# Nanobody substitutions against a BON domain-containing protein

The target is a BON domain-containing protein from unclassified Planctomycetaceae.

Target sequence: MHQTTWPIERKVSSIPHRGTGPLFSSAEELAEQIKSKIKRVTQGRVRNLDVFLTGTHVVIEGFCSSFHPFQLAQHAAMEATDDLMVDNQIDVGLS

Starting nanobody, numbered sequentially along the chain: QVQLVESGGGLVQAGGSLRLSCTASGYTSGINLMAWYRQAPGKERELVAAIRRNGRTYYADSVKGRFTISRDNTKNTVSLQMDSLKPEDTAVYYCNAKVYEGDDGDSEKFWGQGTQVTVSS

The two are predicted to dock like this:
Amino acid sequence: MHQTTWPIERKVSSIPHRGTGPLFSSAEELAEQIKSKIKRVTQGRVRNLDVFLTGTHVVIEGFCSSFHPFQLAQHAAMEATDDLMVDNQIDVGLS
Amino acid sequence: QVQLVESGGGLVQAGGSLRLSCTASGYTSGINLMAWYRQAPGKERELVAAIRRNGRTYYADSVKGRFTISRDNTKNTVSLQMDSLKPEDTAVYYCNAKVYEGDDGDSEKFWGQGTQVTVSS
């Protein structure tokens, strides 16, 4: 019962240090964590996956061939953030 | 390989307007999303606006209604029209492009060197 539940993880695939570009922000770091979580739960079924934050929303972009990965991405993003709305713009089967 | 060059920054009084441009060169056919980010002194870099190849746009709430991102019909140029500028908009503005690289769904990000926008009161 006290065992860590989903999704208690430290940064999983982040580069230890990013020396390229301007300062890396906490919003960009969160977007990368959400992207990684989505990749895991959808098993890579969302192609051209991208995640970015607008301040109040988490925007998810990509495409997939069925609604299941779309819904998994939705839930993963909602679980990763308490204070942001999810704007799920994954294209399903139409692109 | 994509190279991004920003232009259009400068000094302007509050209430004024500026238009930023970002010209992409190199492998531009793979660019799907272009964006403007900004970073003010003492603050983290934040998204300002983004535009997809299909024309869909996204804006930060702090600039919605005042800024407009658009694509130039001469292609490979993305612009940010900034109206009703406030001192709080003072920042270095960076152009960003995301290139999708194939079936794995991963993308590569490219950044410009930035252009300074200063809004005086």

All structures and binding effects here are model predictions, and experiments might show something different.

## 1. Y59D and K98N

Binder Y59 in CDR2 only grazes target T54, while K98 in CDR3 forms a salt bridge with target D50. With Y59D and K98N, predicted binding is essentially unchanged, and the starting design remains the reference. D59 makes no lasting contact, and N98 hydrogen-bonds to target D50. In a shifted pose, binder K109 trades its salt bridge with target E32 for one with D50, which may compensate for the missing lysine.

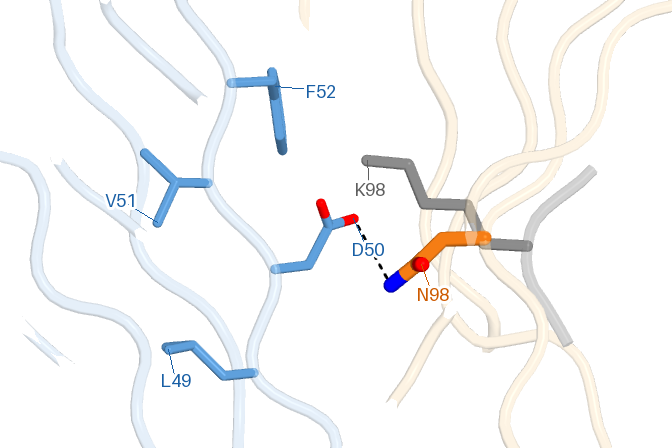
K98N beside target L49, D50, V51 and F52, with the old side chain in gray, the new one in orange and target residues in blue. In every panel, a dashed line is a polar contact in that particular model; the text goes by what most predictions agree on, which may be fewer bonds.

## 2. N32Y, A50R, Y58Q and G102R

Binder N32 and G102 lightly brush target E61 and N48, respectively. A50 rests on target F52, and Y58 covers target F52, V59, E61 and Q89, hydrogen-bonding to E61. The variant ranks lower than the reference.

R50 forms salt bridges with target D50 and E61, and Q58 hydrogen-bonds to target E61 and Q89, while Y32 and R102 find no stable partner. The pose moves, and binder L33, L47 and R56 lose packing. The new polar contacts may not repay the lost nonpolar ones.

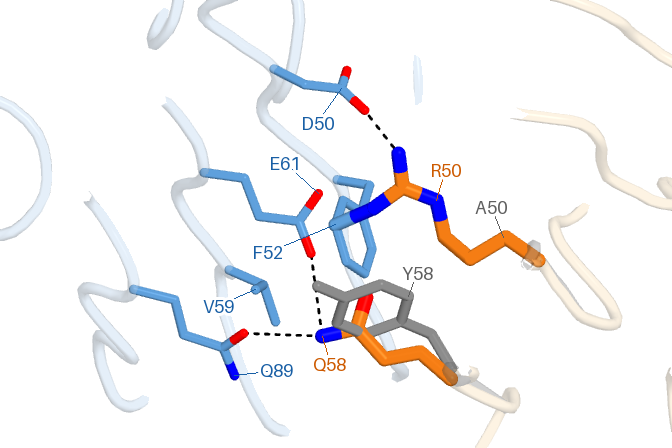
Y58Q and A50R with target D50, F52, V59, E61 and Q89.

## 3. R52L and D104G

Binder R52 in CDR2 forms salt bridges with target E61 and D91, whereas D104 in CDR3 has no persistent contact. Predicted binding is improved, and this variant becomes the reference.

In the adjusted pose, L52 lies against target F52, E61 and Q89. Binder G104 and G105 make backbone-to-backbone hydrogen bonds with target N48, and binder Y58 gains a hydrogen bond to target D87. Leucine plausibly suits the aromatic surface, and glycine may let CDR3 bend toward the target loop, but their contributions cannot be separated.

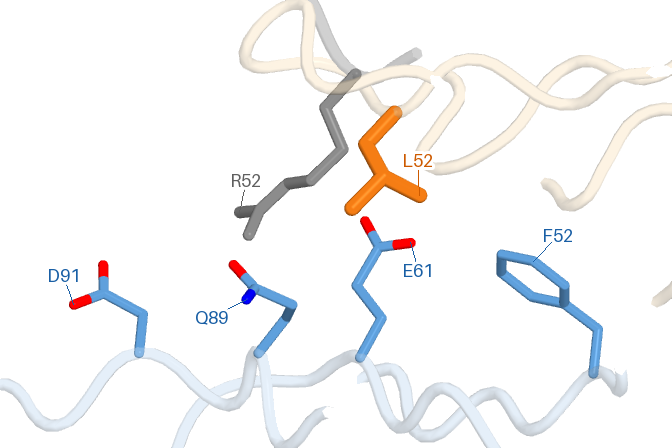
R52L with target F52, E61, Q89 and D91.

## 4. N32K

In the reference, binder N32 in CDR1 hydrogen-bonds to the backbone of target N48. N32K scores below the reference and is not kept. The lysine retains that bond and adds a salt bridge with target E61, but binder D106 loses packing against target K39, and S107 loses its backbone hydrogen bond to target K35. Disturbance of CDR3 may offset the new charge pair, although these contacts do not fully explain the result.

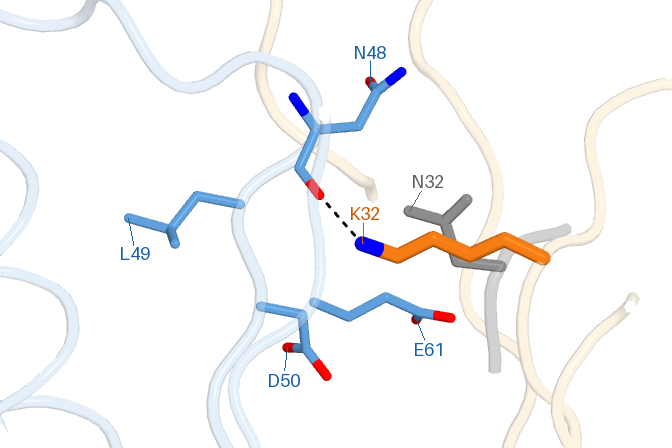
N32K with target N48, L49, D50 and E61.

## 5. L33E and L52P

Binder L33 and L52 both lie against target F52, and L52 also reaches target E61 and Q89. Replacing them sharply reduces predicted binding. The pose shifts, leaving E33 against target F52 but close to the like charges of target D50 and E61, while P52 touches only E61. Repulsion and poorer coverage of the aromatic ring are both plausible causes.

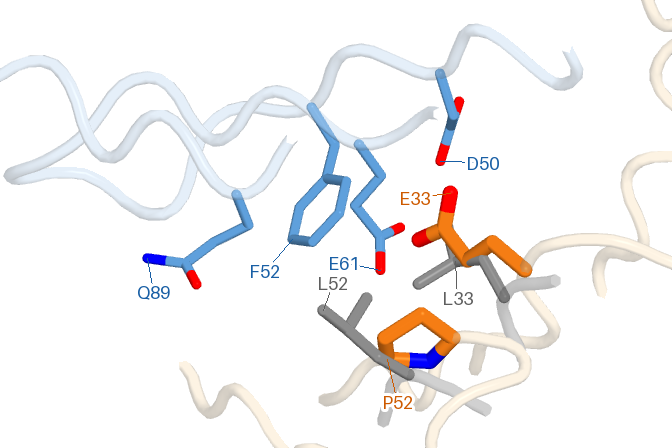
L33E and L52P with target D50, F52, E61 and Q89.

## 6. L52Q, R56P, Y58W and G105L

Binder L52 and Y58 flank target F52, Y58 hydrogen-bonds to target D87, and R56 forms a salt bridge with that same aspartate. G105 bonds to the backbone of target N48. This combination ranks far worse than the reference. No reliable placement is predicted, so new contacts cannot be read. Altering CDR2 and a CDR3 glycine together may undermine both parts of the interface.

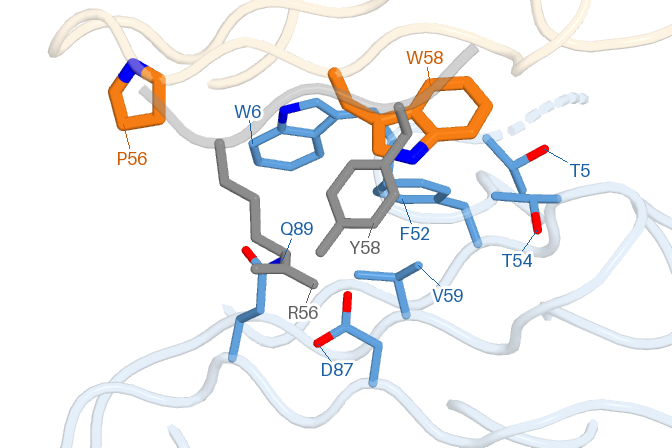
Y58W and R56P with target T5, W6, F52, T54, V59, D87 and Q89.

## 7. Y58W and G104Y

Binder Y58 spans target F52, T54, V59 and D87, and G104 bonds to the backbone of target N48. With larger residues at both sites, the design scores far below the reference.

W58 keeps similar packing and a hydrogen bond to target D87. Y104 instead touches target G44, and the pose changes: binder G104 and G105 no longer supply their bonds to target N48, and binder L52 leaves target F52. This points toward the loss of glycine, though neither substitution is tested alone.

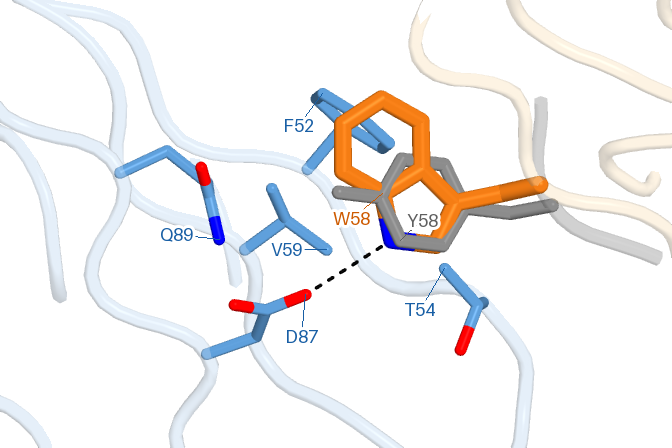
Y58W with target F52, T54, V59, D87 and Q89.

## 8. L52F, R56Q, Y100I and G104D

Binder L52 contacts target F52, E61 and Q89, R56 pairs with target D87, and Y100 and G104 meet target N48. Predicted binding is greatly reduced.

The new phenylalanine and isoleucine keep their predecessors' partners. In the altered pose, however, Q56 lacks the salt bridge and only skims target Q89, while D104 has no lasting contact. These losses, with weaker CDR3 contact at target K35 and K39, probably outweigh a new hydrogen bond from binder N32 to target E61.

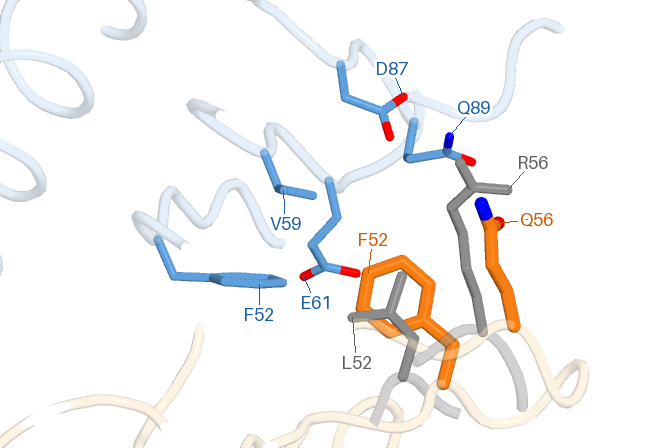
L52F and R56Q with target F52, V59, E61, D87 and Q89.

## 9. Y100R

Binder Y100 in CDR3 leans against target N48. Y100R ranks about level with the reference, which is retained. Arginine makes the same contact, while the binder gains a backbone hydrogen bond from E101 to target N48 and loses one from S107 to target K35. An aromatic ring appears unnecessary here.

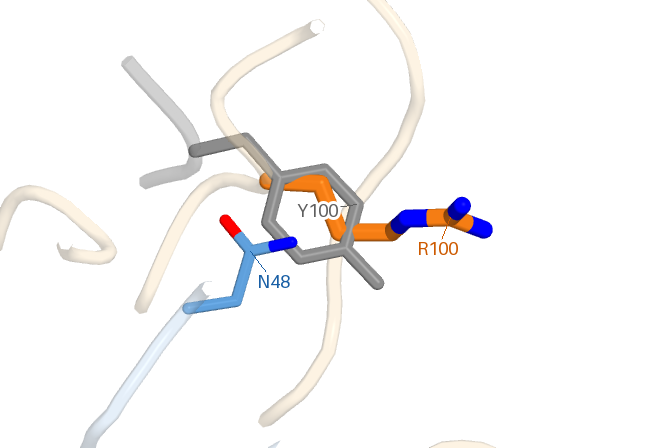
Y100R with target N48.

## 10. K98R

Binder K98 lies against target D50 and forms a salt bridge with it. Arginine leaves predicted binding about unchanged, so the reference stands. R98 reproduces both interactions, as expected for another long, positive side chain.

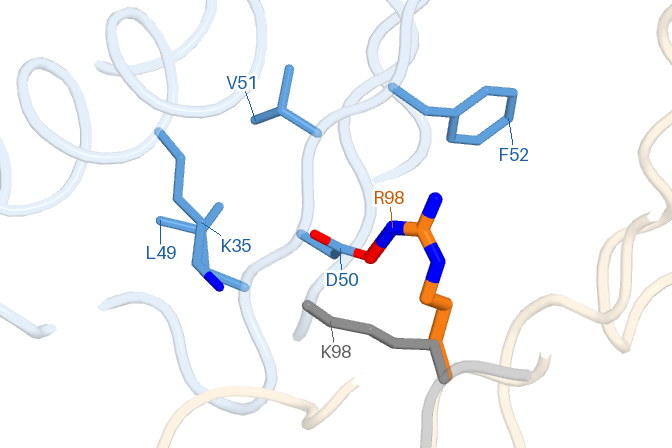
K98R with target K35, L49, D50, V51 and F52.

## 11. K98E and S107F

Binder K98 pairs with target D50, and S107 hydrogen-bonds to target K35 and the backbone of target L49. The double substitution ranks much lower, and the model cannot place the binder with confidence. A negative charge facing target D50 and a bulky ring replacing a small serine could each be responsible.

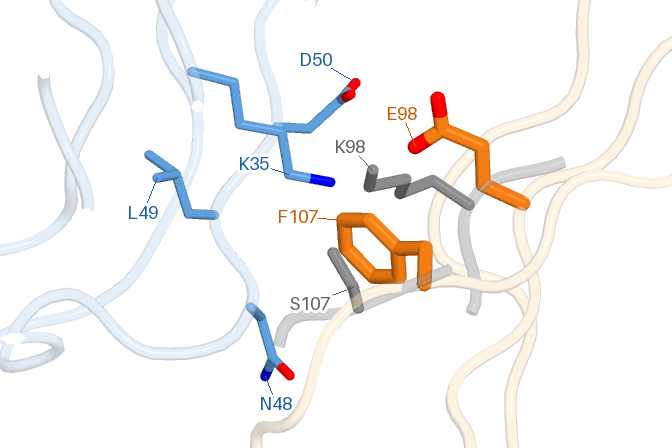
S107F and K98E with target K35, N48, L49 and D50.

## 12. K98M

Methionine replaces binder K98, the salt-bridge partner of target D50. The variant scores about the same as the reference and is not adopted. Although the pose shifts, M98 still rests against target D50. Together with the asparagine in step 1, this suggests that a positive charge is dispensable at this position.

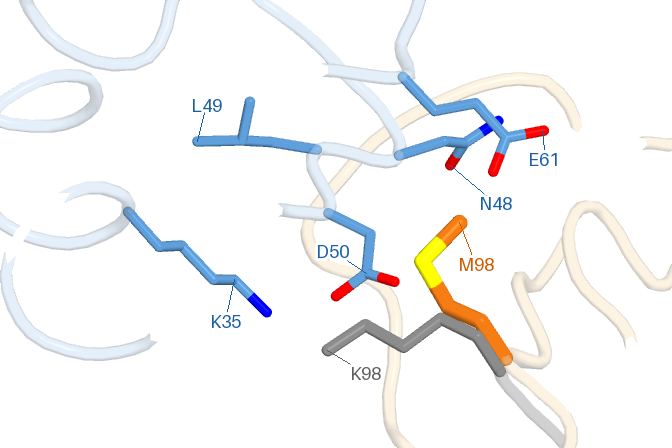
K98M with target K35, N48, L49, D50 and E61.

## 13. Y100F

Y100F removes the hydroxyl from the binder ring that contacts target N48. Predicted binding is effectively unchanged, and tyrosine stays. F100 keeps the contact, so the hydroxyl seems to contribute little. As in step 9, the bond from binder S107 to target K35 disappears without an evident cost.

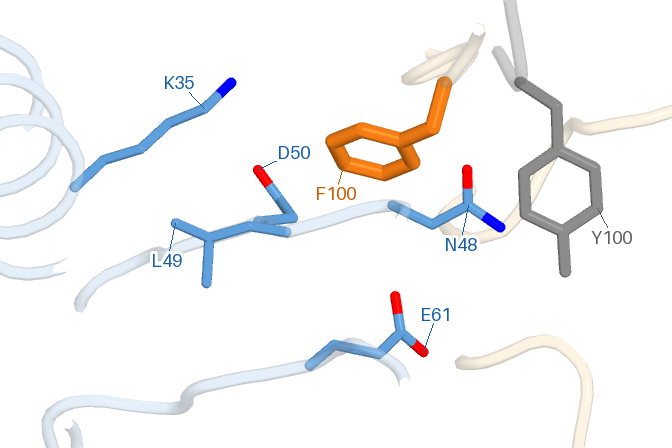
Y100F with target K35, N48, L49, D50 and E61.

## 14. L52E, G104K, D106Q and S107N

Binder L52 touches target F52, E61 and Q89. In CDR3, G104 bonds to target N48, D106 forms a salt bridge with target K39, and S107 bonds to target K35 and L49. The variant scores far below the reference and yields no trustworthy binding geometry. Placing an acid near target E61, removing a glycine and neutralizing D106 are all possible causes.

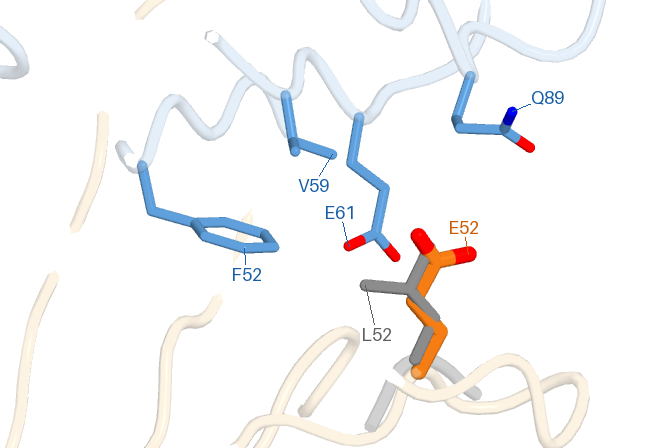
L52E with target F52, V59, E61 and Q89.

## 15. N32S, L33V, K98R and E108L

Binder N32 bonds to the backbone of target N48, L33 touches target F52, and K98 pairs with target D50. E108 has no regular partner. This set ranks higher and becomes the new reference.

V33 and R98 preserve the earlier contacts, S32 only brushes target E61, and L108 makes no consistent contact. Elsewhere, binder E101 and S107 gain hydrogen bonds to target N48, and D106 adds a salt bridge with target K35 as S107 releases it. The benefit may come from better seating of CDR3. K98R alone makes no difference in step 10, so the other substitutions probably contribute.

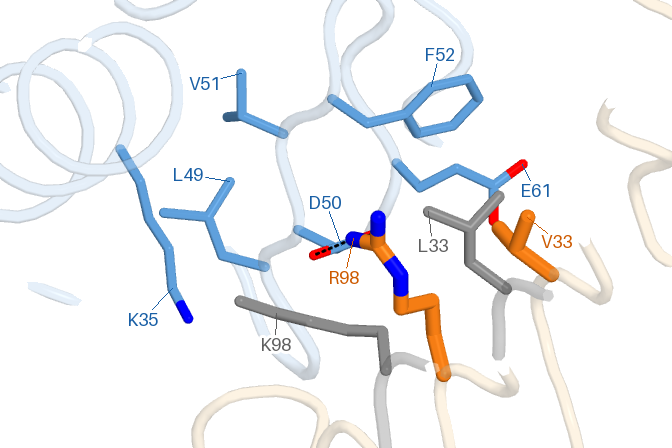
K98R and L33V with target K35, L49, D50, V51, F52 and E61.

## 16. E101Q

Binder E101 in CDR3 hydrogen-bonds to target N48 through its backbone. With glutamine, predicted binding is improved, and E101Q is carried into the reference. The backbone bond persists, so the contacts do not explain the gain. Removing a negative charge may help against a target face that carries acidic D50 and E61.

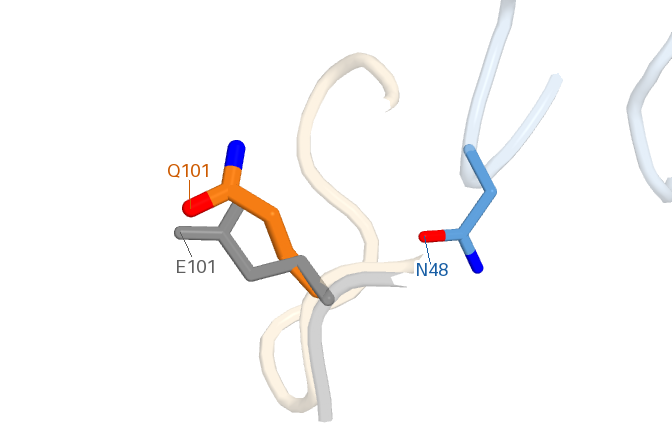
E101Q with target N48.

## 17. S32K, N54H, Y100N and S107M

Binder S32 and N54 make glancing contact with target E61 and Q89, respectively. Y100 touches target N48, and S107 lies along target N48, L49 and D50, hydrogen-bonding to the backbone. The variant ranks about equal to the reference, which stays in place.

K32 forms a salt bridge with target D91, H54 hydrogen-bonds to target Q89, and N100 still touches target N48. M107 keeps the backbone bond with target L49 but not the bond to N48. Gains and losses may cancel, and as in step 4, a salt bridge from binder position 32 brings no net benefit.

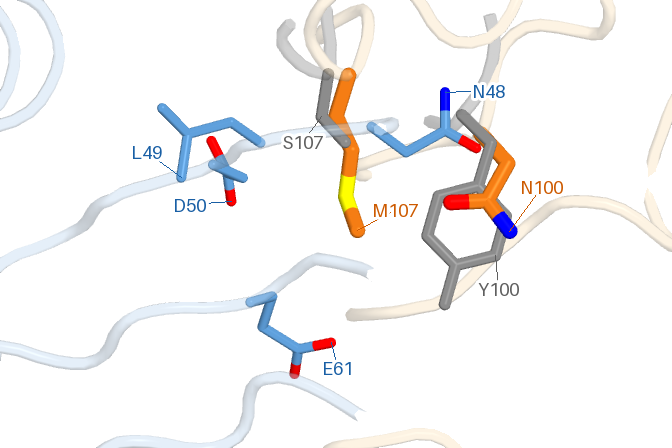
S107M and Y100N with target N48, L49, D50 and E61.

## 18. R98E

Binder R98 contacts target D50 and F52 and forms a salt bridge with D50. Reversing its charge makes the design rank far worse. E98 sits close to target D50 and the pose moves, separating binder V33 from target F52 and breaking the bonds from binder Q101 and G104 to target N48. Since neutral residues are tolerated here in earlier steps, repulsion is a likelier cause than loss of the salt bridge.

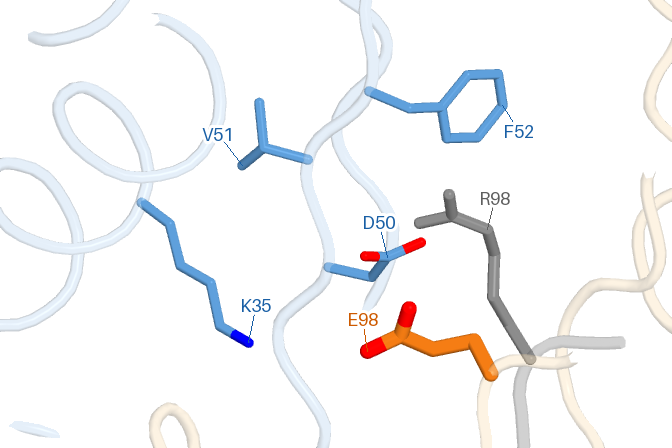
R98E with target K35, D50, V51 and F52.

## The resulting design

The best design is the reference from step 16, carrying N32S, L33V, R52L, K98R, E101Q, D104G and E108L. It ranks far better than the start, and its interface is predicted with confidence.

Final sequence: QVQLVESGGGLVQAGGSLRLSCTASGYTSGISVMAWYRQAPGKERELVAAILRNGRTYYADSVKGRFTISRDNTKNTVSLQMDSLKPEDTAVYYCNARVYQGDGGDSLKFWGQGTQVTVSS

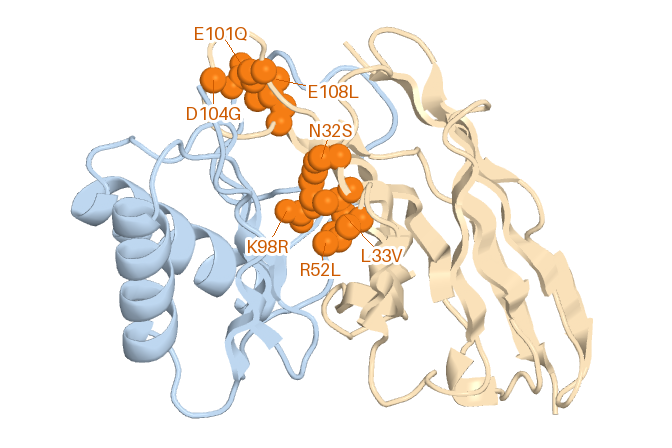
The final complex, with the target in pale blue, the binder in pale orange and side chains that differ from the start as orange spheres.

## What the predictions favor

On the target's strands, the predictions favor nonpolar coverage of F52, supplied by binder V33, L47, A50, L52 and Y58. Binder Y58 and R56 also engage target D87 through a hydrogen bond and a salt bridge. Binder position 98, facing target D50, accepts lysine, arginine, methionine or asparagine.

At the target's N48–L49 loop, the favored binder offers backbone hydrogen bonds from Q101, G104, G105 and S107. Glycine appears preferable at 104, although it is never changed alone. Glutamine is favored over glutamate at 101, while position 100 tolerates varied side chains. Complementary charges complete the modelled interface: binder D106 meets target K35 and K39, R45 meets target E28, and K109 meets target E32. Binder E44 adds hydrogen bonds to target S26.

The clearest feature to avoid is an acid at binder position 98. Acids at 33 or 52, prolines in CDR2 and larger residues at 104 or 105 also accompany large predicted losses, though only in combination with other substitutions. Extra salt bridges are not reliably rewarded, particularly when they come at the expense of packing around target F52 or the fit of CDR3.